Researcher: A phenylalanine lies exposed among charged side chains on a largely helical face of our target, the restriction endonuclease BglII. The target sequence is: MRNGAVLIERDCKNGHDALASAGPKRERYKMLYDRLPDFVRENYYCGEWHHASAVLFGDHPDEWRDLMDVLTDFRLKKSHITVGGKNKSQLAASIDEFLENRGWKETRFDTKIVVDNVETETPTHKIDMFKNGVAVEIEWNNKDPFYDRDLNNFRLLHALRTVSVGVLITRSDELQDIFKKLGRGSSYGNSTTHMSKLVPRIEGGGAGGCPILTFGIKPSLYRENE

The binder is a nanobody, numbered sequentially along its chain, and it starts as: QVQLQESGGGLVQPGGSLRLSCAASGFTFSEYRMSWVRQAPGEGREWVSFIYPYTGSTYYADSVKGRFTIARDNVKNTLYLLMDSLKSDDTAVYYCAKDKPGDFDFSFDYWGQGTQVTVSS

Structure prediction before any mutation:
Amino acid sequence: MRNGAVLIERDCKNGHDALASAGPKRERYKMLYDRLPDFVRENYYCGEWHHASAVLFGDHPDEWRDLMDVLTDFRLKKSHITVGGKNKSQLAASIDEFLENRGWKETRFDTKIVVDNVETETPTHKIDMFKNGVAVEIEWNNKDPFYDRDLNNFRLLHALRTVSVGVLITRSDELQDIFKKLGRGSSYGNSTTHMSKLVPRIEGGGAGGCPILTFGIKPSLYRENE
Amino acid sequence: QVQLQESGGGLVQPGGSLRLSCAASGFTFSEYRMSWVRQAPGEGREWVSFIYPYTGSTYYADSVKGRFTIARDNVKNTLYLLMDSLKSDDTAVYYCAKDKPGDFDFSFDYWGQGTQVTVSS
Repeated sequence: MRNGAVLIERDCKNGHDALASAGPKRERYKMLYDRLPDFVRENYYCGEWHHASAVLFGDHPDEWRDLMDVLTDFRLKKSHITVGGKNKSQLAASIDEFLENRGWKETRFDTKIVVDNVETETPTHKIDMFKNGVAVEIEWNNKDPFYDRDLNNFRLLHALRTVSVGVLITRSDELQDIFKKLGRGSSYGNSTTHMSKLVPRIEGGGAGGCPILTFGIKPSLYRENE
Repeated sequence: QVQLQESGGGLVQPGGSLRLSCAASGFTFSEYRMSWVRQAPGEGREWVSFIYPYTGSTYYADSVKGRFTIARDNVKNTLYLLMDSLKSDDTAVYYCAKDKPGDFDFSFDYWGQGTQVTVSS
């Protein structure tokens, strides 16, 4: 302490690291983490809102199993990072293919407004992968307003009782070091989709009361020899 | 060095049962999806079943569904195929395979030597 009157809380705050700030978050998600396989706990940043894991585990056990299987099988390859996709990343395509083989489907929801027996169609709401009331969106390297679209779809479709749980699979902030080492740091900039852009949108009420489950891909899933 | 060693094959009459085993070494068995694949004489390879690590989820080809059961023992690093109600069409060499992670299709890193199953009257 250079000056006892000035330094008490400010210097002590700087002495605390990620362990102190991470402890309350792990306790907040204790029920989620207790349900997850060890591999998922260790290799993804996981979060839930509105008891999403309880809803999935209890009411959607087949969909829970499908998610745990794909998350434990998935590996981040160099080609996922360096090979450009036009409309869908190779990462998103591989996870979508897994889920499609488990009976998940790209699903469009058309809504209509009926006034005096006259129907007016509203815009279509598209979900990337949908099964038995569970919606999955994968956001790898899009502009971050794509999260707003995903959360708004979850909010609306949950209110209409079509979606029971929304799931988002996206990249963690920590992947940036790998991107830089591969010469792709500028391609995965701060304005594209990653966990630090997603969480504030959810906590700001972006999906309303819809149960939400999130998985942020960690560097530990990266396989350099692929 | 990854090693997969199948055993338990043999000659059996139609309607009979067999239990195949595959001893695995040289990798962390409990972390990988594992498969059984078979090859009948003069035919291509046919996927039979796979089992996921952690969840234990099982999947079967239509040709064996309801008759075959895949199981794993992560303590003994052993994969099993319990075959009931065997038919002559089940005659094949059966292979244990380590699945390539991240390629959810029928993509396999390593194969065993195979064990012969013959179903004949």

Modeller: That residue is target F98, and binder Y52 and F104 rest against it. The binder's CDR2 loop runs past target D69, while CDR3 reaches target D73, R75 and K77. All structures and binding effects here are computed estimates, which only experiments could confirm.

Researcher: What does Y52H, in CDR2, do in the first round?

Modeller: Predicted affinity is far lower. Binder Y52 lies against target D69 and F98, and with histidine there the nanobody has no reliable placement. The smaller, more polar ring probably covers that surface poorly.

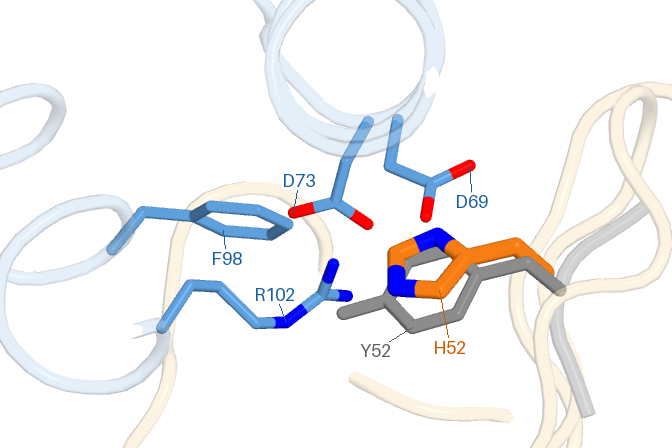
Y52H near target D69, D73, F98 and R102, with the old side chain gray, the new one orange and target residues blue. Here and below, any dashes link polar atoms that lie close in one sampled model; only those that persist from model to model count as bonds in the text.

Researcher: How about F106L in CDR3?

Modeller: It is computed to be favorable and enters the parent sequence. Neither side chain keeps contact with the target, but binder F104 now reaches target F74, while binder G102 loses a backbone hydrogen bond to target D73. Leucine may let the loop seat F104 more fully.

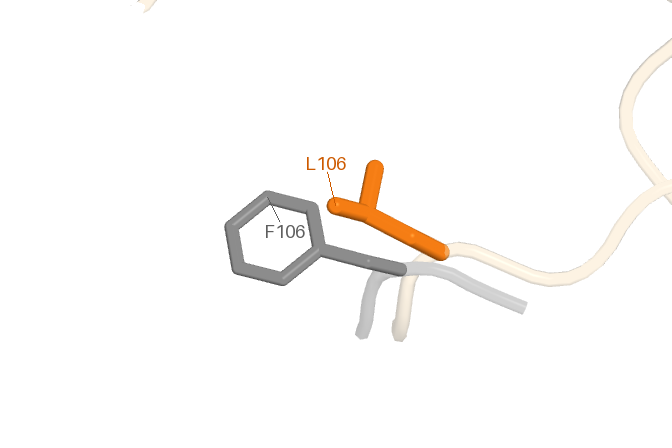
F106L, with no target residue close enough to be drawn.

Researcher: And G102E, in the same loop?

Modeller: The calculation strongly disfavors it. Binder G102 hydrogen-bonds to target D73, backbone to backbone, and the glutamate variant yields no dependable complex. So close an approach may leave little room for a side chain.

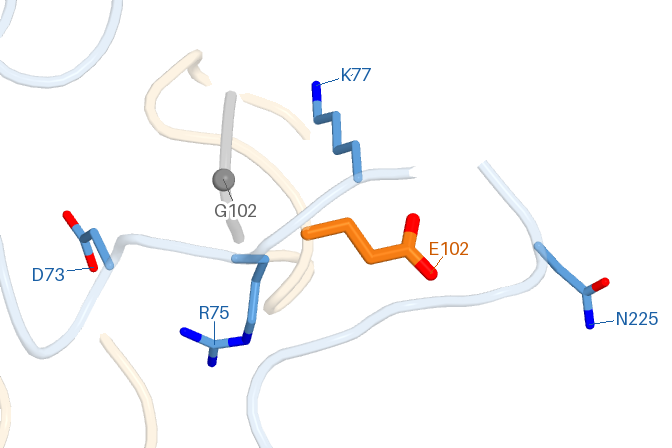
G102E with target D73, R75, K77 and N225.

Researcher: What happens with S57V in CDR2?

Modeller: Predicted affinity is lower, so serine stays. Its hydroxyl hydrogen-bonds to target D69, whereas valine has no hydroxyl and only grazes target D69 and R102. Binder G102 regains its lost bond, but binder F104 loses its packing against target V70, D73 and F74. The cost plausibly comes from both the missing hydroxyl and the looser fit.

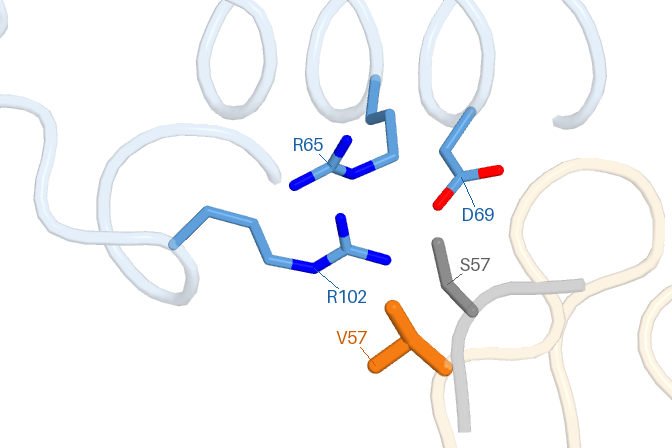
S57V with target R65, D69 and R102.

Researcher: How does Y59D, also in CDR2, fare?

Modeller: This change is favored by the calculation and joins F106L in the parent sequence. The tyrosine lies against target R102 and hydrogen-bonds to it, while aspartate makes no lasting contact. Binder G102 recovers its additional backbone bond to target D73. Longer-range attraction between aspartate and the arginine might help, but the contacts alone do not explain the gain.

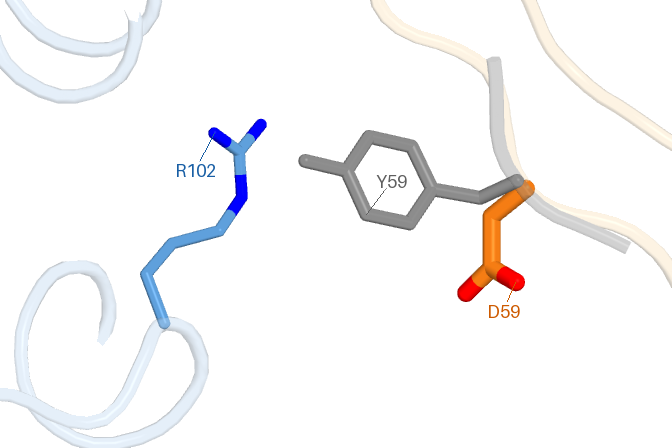
Y59D with target R102.

Researcher: What does Y52T give?

Modeller: It is computed to be highly unfavorable. The parent's tyrosine covers target D69 and F98, and the variant cannot be placed with confidence. A short, branched threonine presumably cannot span that surface, which fits the earlier result with histidine.

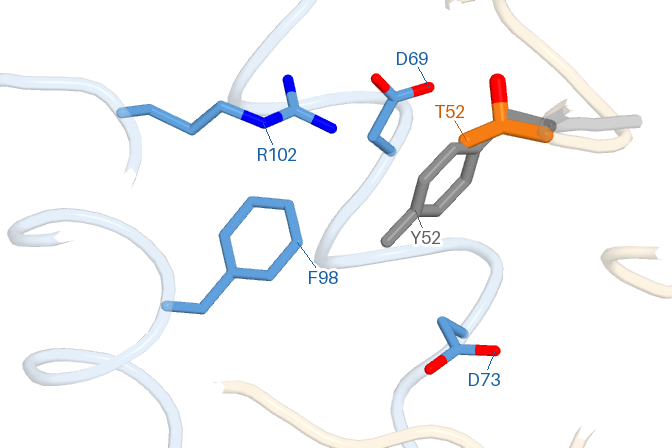
Y52T laid onto the earlier design's pose, with target D69, D73, F98 and R102.

Researcher: What about Y32K, over in CDR1?

Modeller: The calculation disfavors it. Binder Y32 only brushes target R75, and lysine puts a positive charge near that arginine, so repulsion is a likely cause. Binder G102 also loses its additional bond. Elsewhere, binder R33 gains a salt bridge to target D73, binder Y52 meets that same aspartate, and binder Y54 hydrogen-bonds to the backbone of target F39, yet these do not compensate.

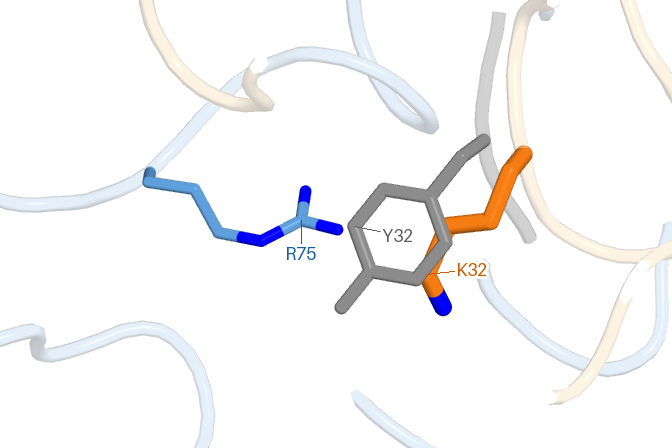
Y32K with target R75.

Researcher: How does the round with G102A turn out?

Modeller: Predicted affinity is much lower. The glycine's backbone hydrogen-bonds to target D73, and adding just a methyl group leaves no trustworthy binding geometry. That suggests either very tight space or a backbone conformation that only glycine adopts easily.

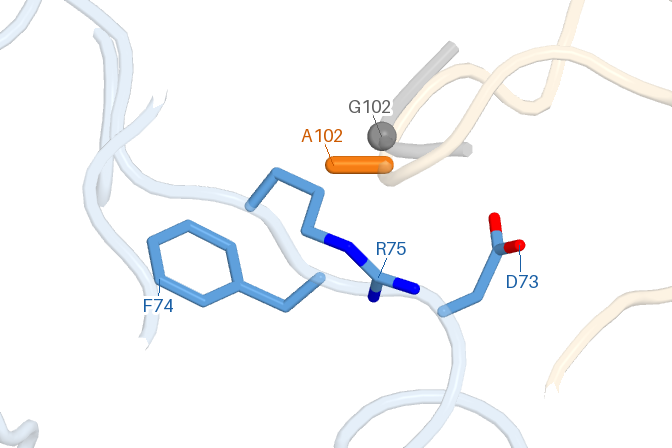
G102A overlaid on the earlier design's pose, with target D73, F74 and R75.

Researcher: And F104Y in CDR3?

Modeller: It is heavily disfavored by the calculation. Binder F104 nestles among target V70, D73, F74, S94 and F98, whereas the tyrosine variant has no convincing placement. Its hydroxyl may crowd this largely nonpolar pocket or be buried without a suitable partner.

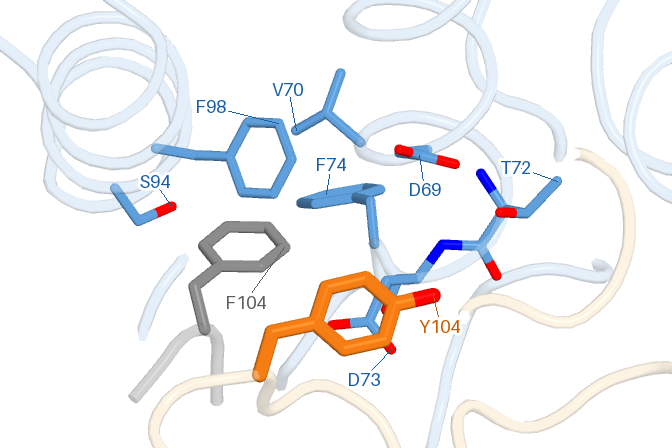
F104Y laid onto the earlier design's pose, with target D69, V70, T72, D73, F74, S94 and F98.

Researcher: What comes of P101A in that loop?

Modeller: That change is computed to be very unfavorable. Binder P101 sits against target R75, and with alanine the complex becomes uncertain. Proline restricts the backbone, so it may both supply a contact surface and position the neighboring glycine.

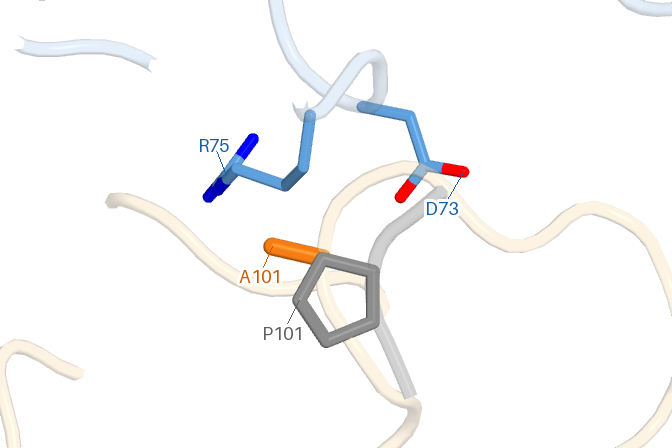
P101A superimposed on the earlier design's pose, with target D73 and R75.

Researcher: What is the effect of Y54R in CDR2?

Modeller: Predicted affinity is far lower. In this parent, the tyrosine touches target P37 and M68 and hydrogen-bonds to the backbone of target R35. Arginine keeps only the P37 contact and adds a salt bridge to target D38, while binder G102 loses its additional bond. A charge pair seems a poor exchange for the ring and its hydroxyl.

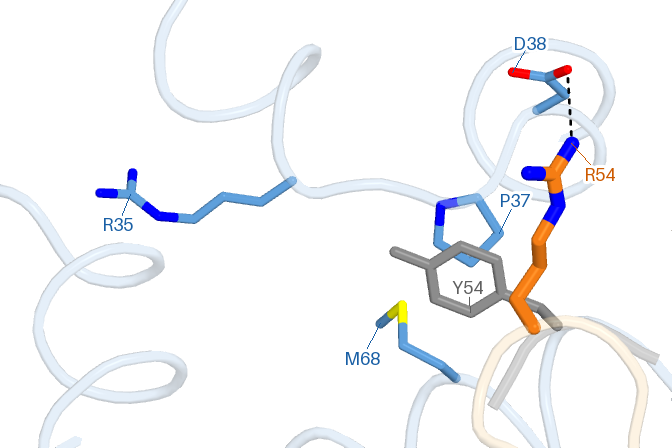
Y54R with target R35, P37, D38 and M68.

Researcher: How does F108V, in CDR3, compare?

Modeller: Predicted affinity is higher, and the parent sequence becomes Y59D+F106L+F108V. Neither residue at this position holds a target contact. Binder Y54 gains a hydrogen bond to the backbone of target F39, and binder G102 gives up its additional bond to target D73. The benefit may come indirectly through loop shape, though the contacts leave the cause open.

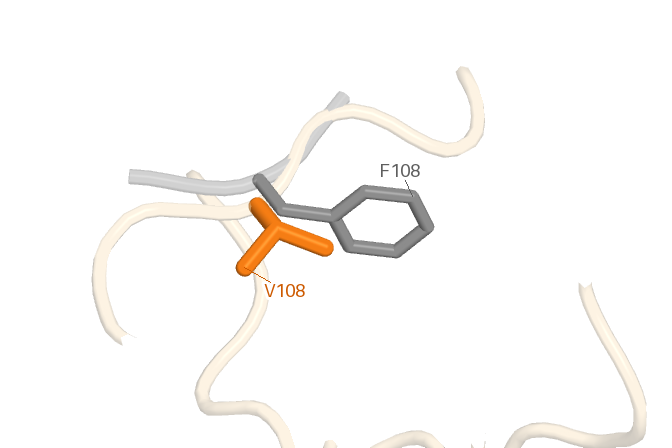
F108V, with no target residue near enough to be shown.

Researcher: What does P101K do on this parent?

Modeller: The calculation strongly disfavors it. Proline still rests against target R75 in the parent, but no reliable arrangement emerges with lysine. Charge repulsion could contribute, although neutral alanine also fares badly, so losing proline's shape is the simpler explanation.

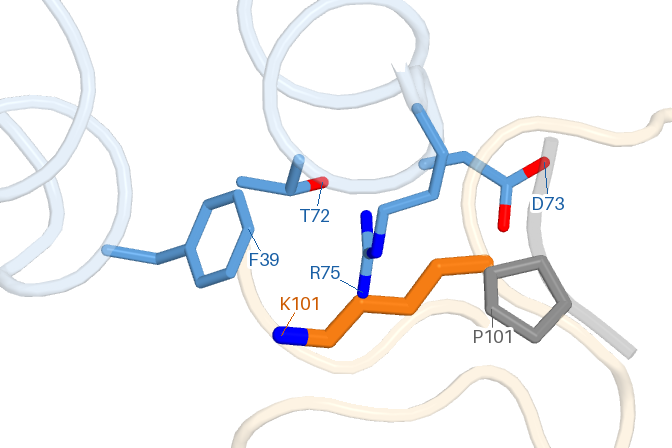
P101K laid onto the earlier design's pose, with target F39, T72, D73 and R75.

Researcher: And G102H?

Modeller: It is computed to be sharply unfavorable. The parent has its main-chain hydrogen bond to target D73, while the variant has no well-defined position on the target. Glutamate, alanine and histidine differ widely in size and charge, which suggests that having a side chain at all is the problem.

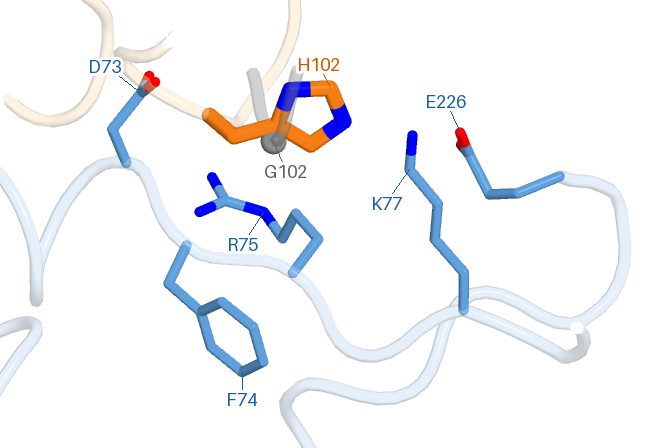
G102H overlaid on the earlier design's pose, with target D73, F74, R75, K77 and E226.

Researcher: Where does Y52R lead?

Modeller: Predicted affinity is much lower. Binder Y52 now contacts target D69, D73 and F98. Arginine could in principle pair with those aspartates, yet it gives no credible complex. Taken with histidine and threonine, this points to a need for tyrosine's broad aromatic face.

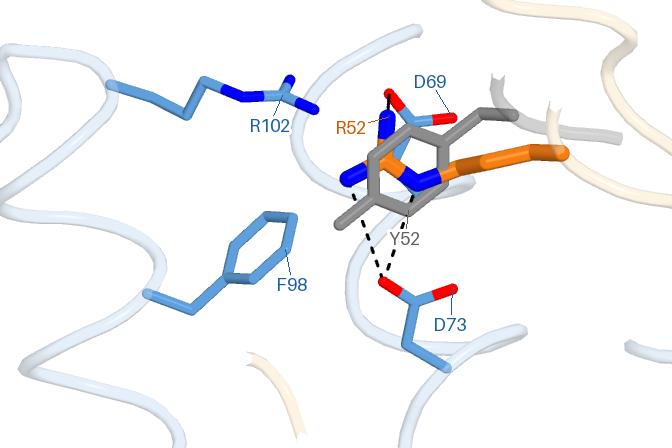
Y52R with target D69, D73, F98 and R102.

Researcher: What about F104Y, now that the parent carries F108V?

Modeller: Again it is strongly disfavored by the calculation. The pocket around binder F104 now includes target I95 along with V70, D73, F74, S94 and F98, and tyrosine still leaves the placement unresolved. The hydroxyl appears poorly tolerated in either background.

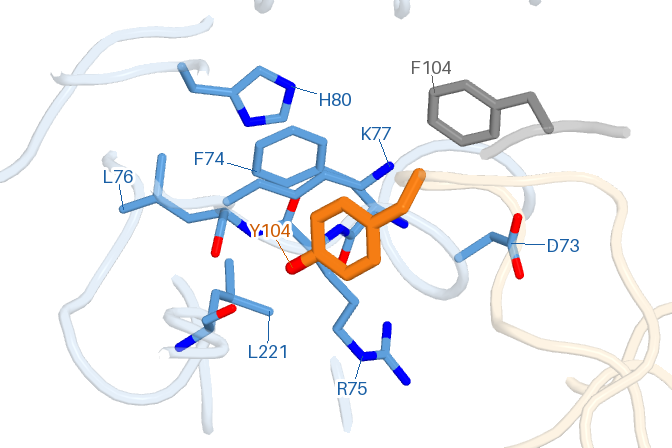
F104Y superimposed on the earlier design's pose, with target D73, F74, R75, L76, K77, H80 and L221.

Researcher: Which design comes out best overall?

Modeller: It is Y59D+F106L+F108V, which has a confidently modelled interface and far higher predicted affinity than the start. Its sequence is: QVQLQESGGGLVQPGGSLRLSCAASGFTFSEYRMSWVRQAPGEGREWVSFIYPYTGSTDYADSVKGRFTIARDNVKNTLYLLMDSLKSDDTAVYYCAKDKPGDFDLSVDYWGQGTQVTVSS

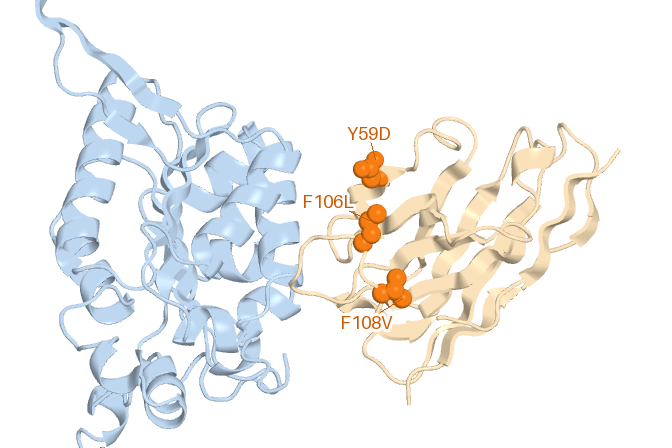
The whole final complex, with the target pale blue, the binder pale orange and the side chains that differ from the start as orange spheres.

Researcher: What does this target want from a binder, then?

Modeller: The predictions favor aromatic rings around target F98: a tyrosine at binder position 52, which also covers target D69 and D73, and a phenylalanine at 104, filling the pocket lined by target V70, F74 and I95. They favor another tyrosine at binder position 54, against target P37, F39 and T72. In CDR3, they prefer proline at 101 against target R75, followed by glycine bonding to the backbone of target D73.

Polar contacts surround that core. Binder S57 offers a small hydroxyl to target D69. Binder T55 bonds to the same aspartate and binder D103 pairs with target K77, though neither is varied here.

The computed gains come from aspartate at binder position 59 and smaller aliphatic residues at 106 and 108, none of which keeps a target contact, so such neighboring positions look like the place to tune. The predictions argue against replacing the tyrosines at binder positions 52 and 54 or the proline at 101, adding a side chain at 102 or a hydroxyl at 104, removing the hydroxyl at 57, or placing positive charge beside target R75.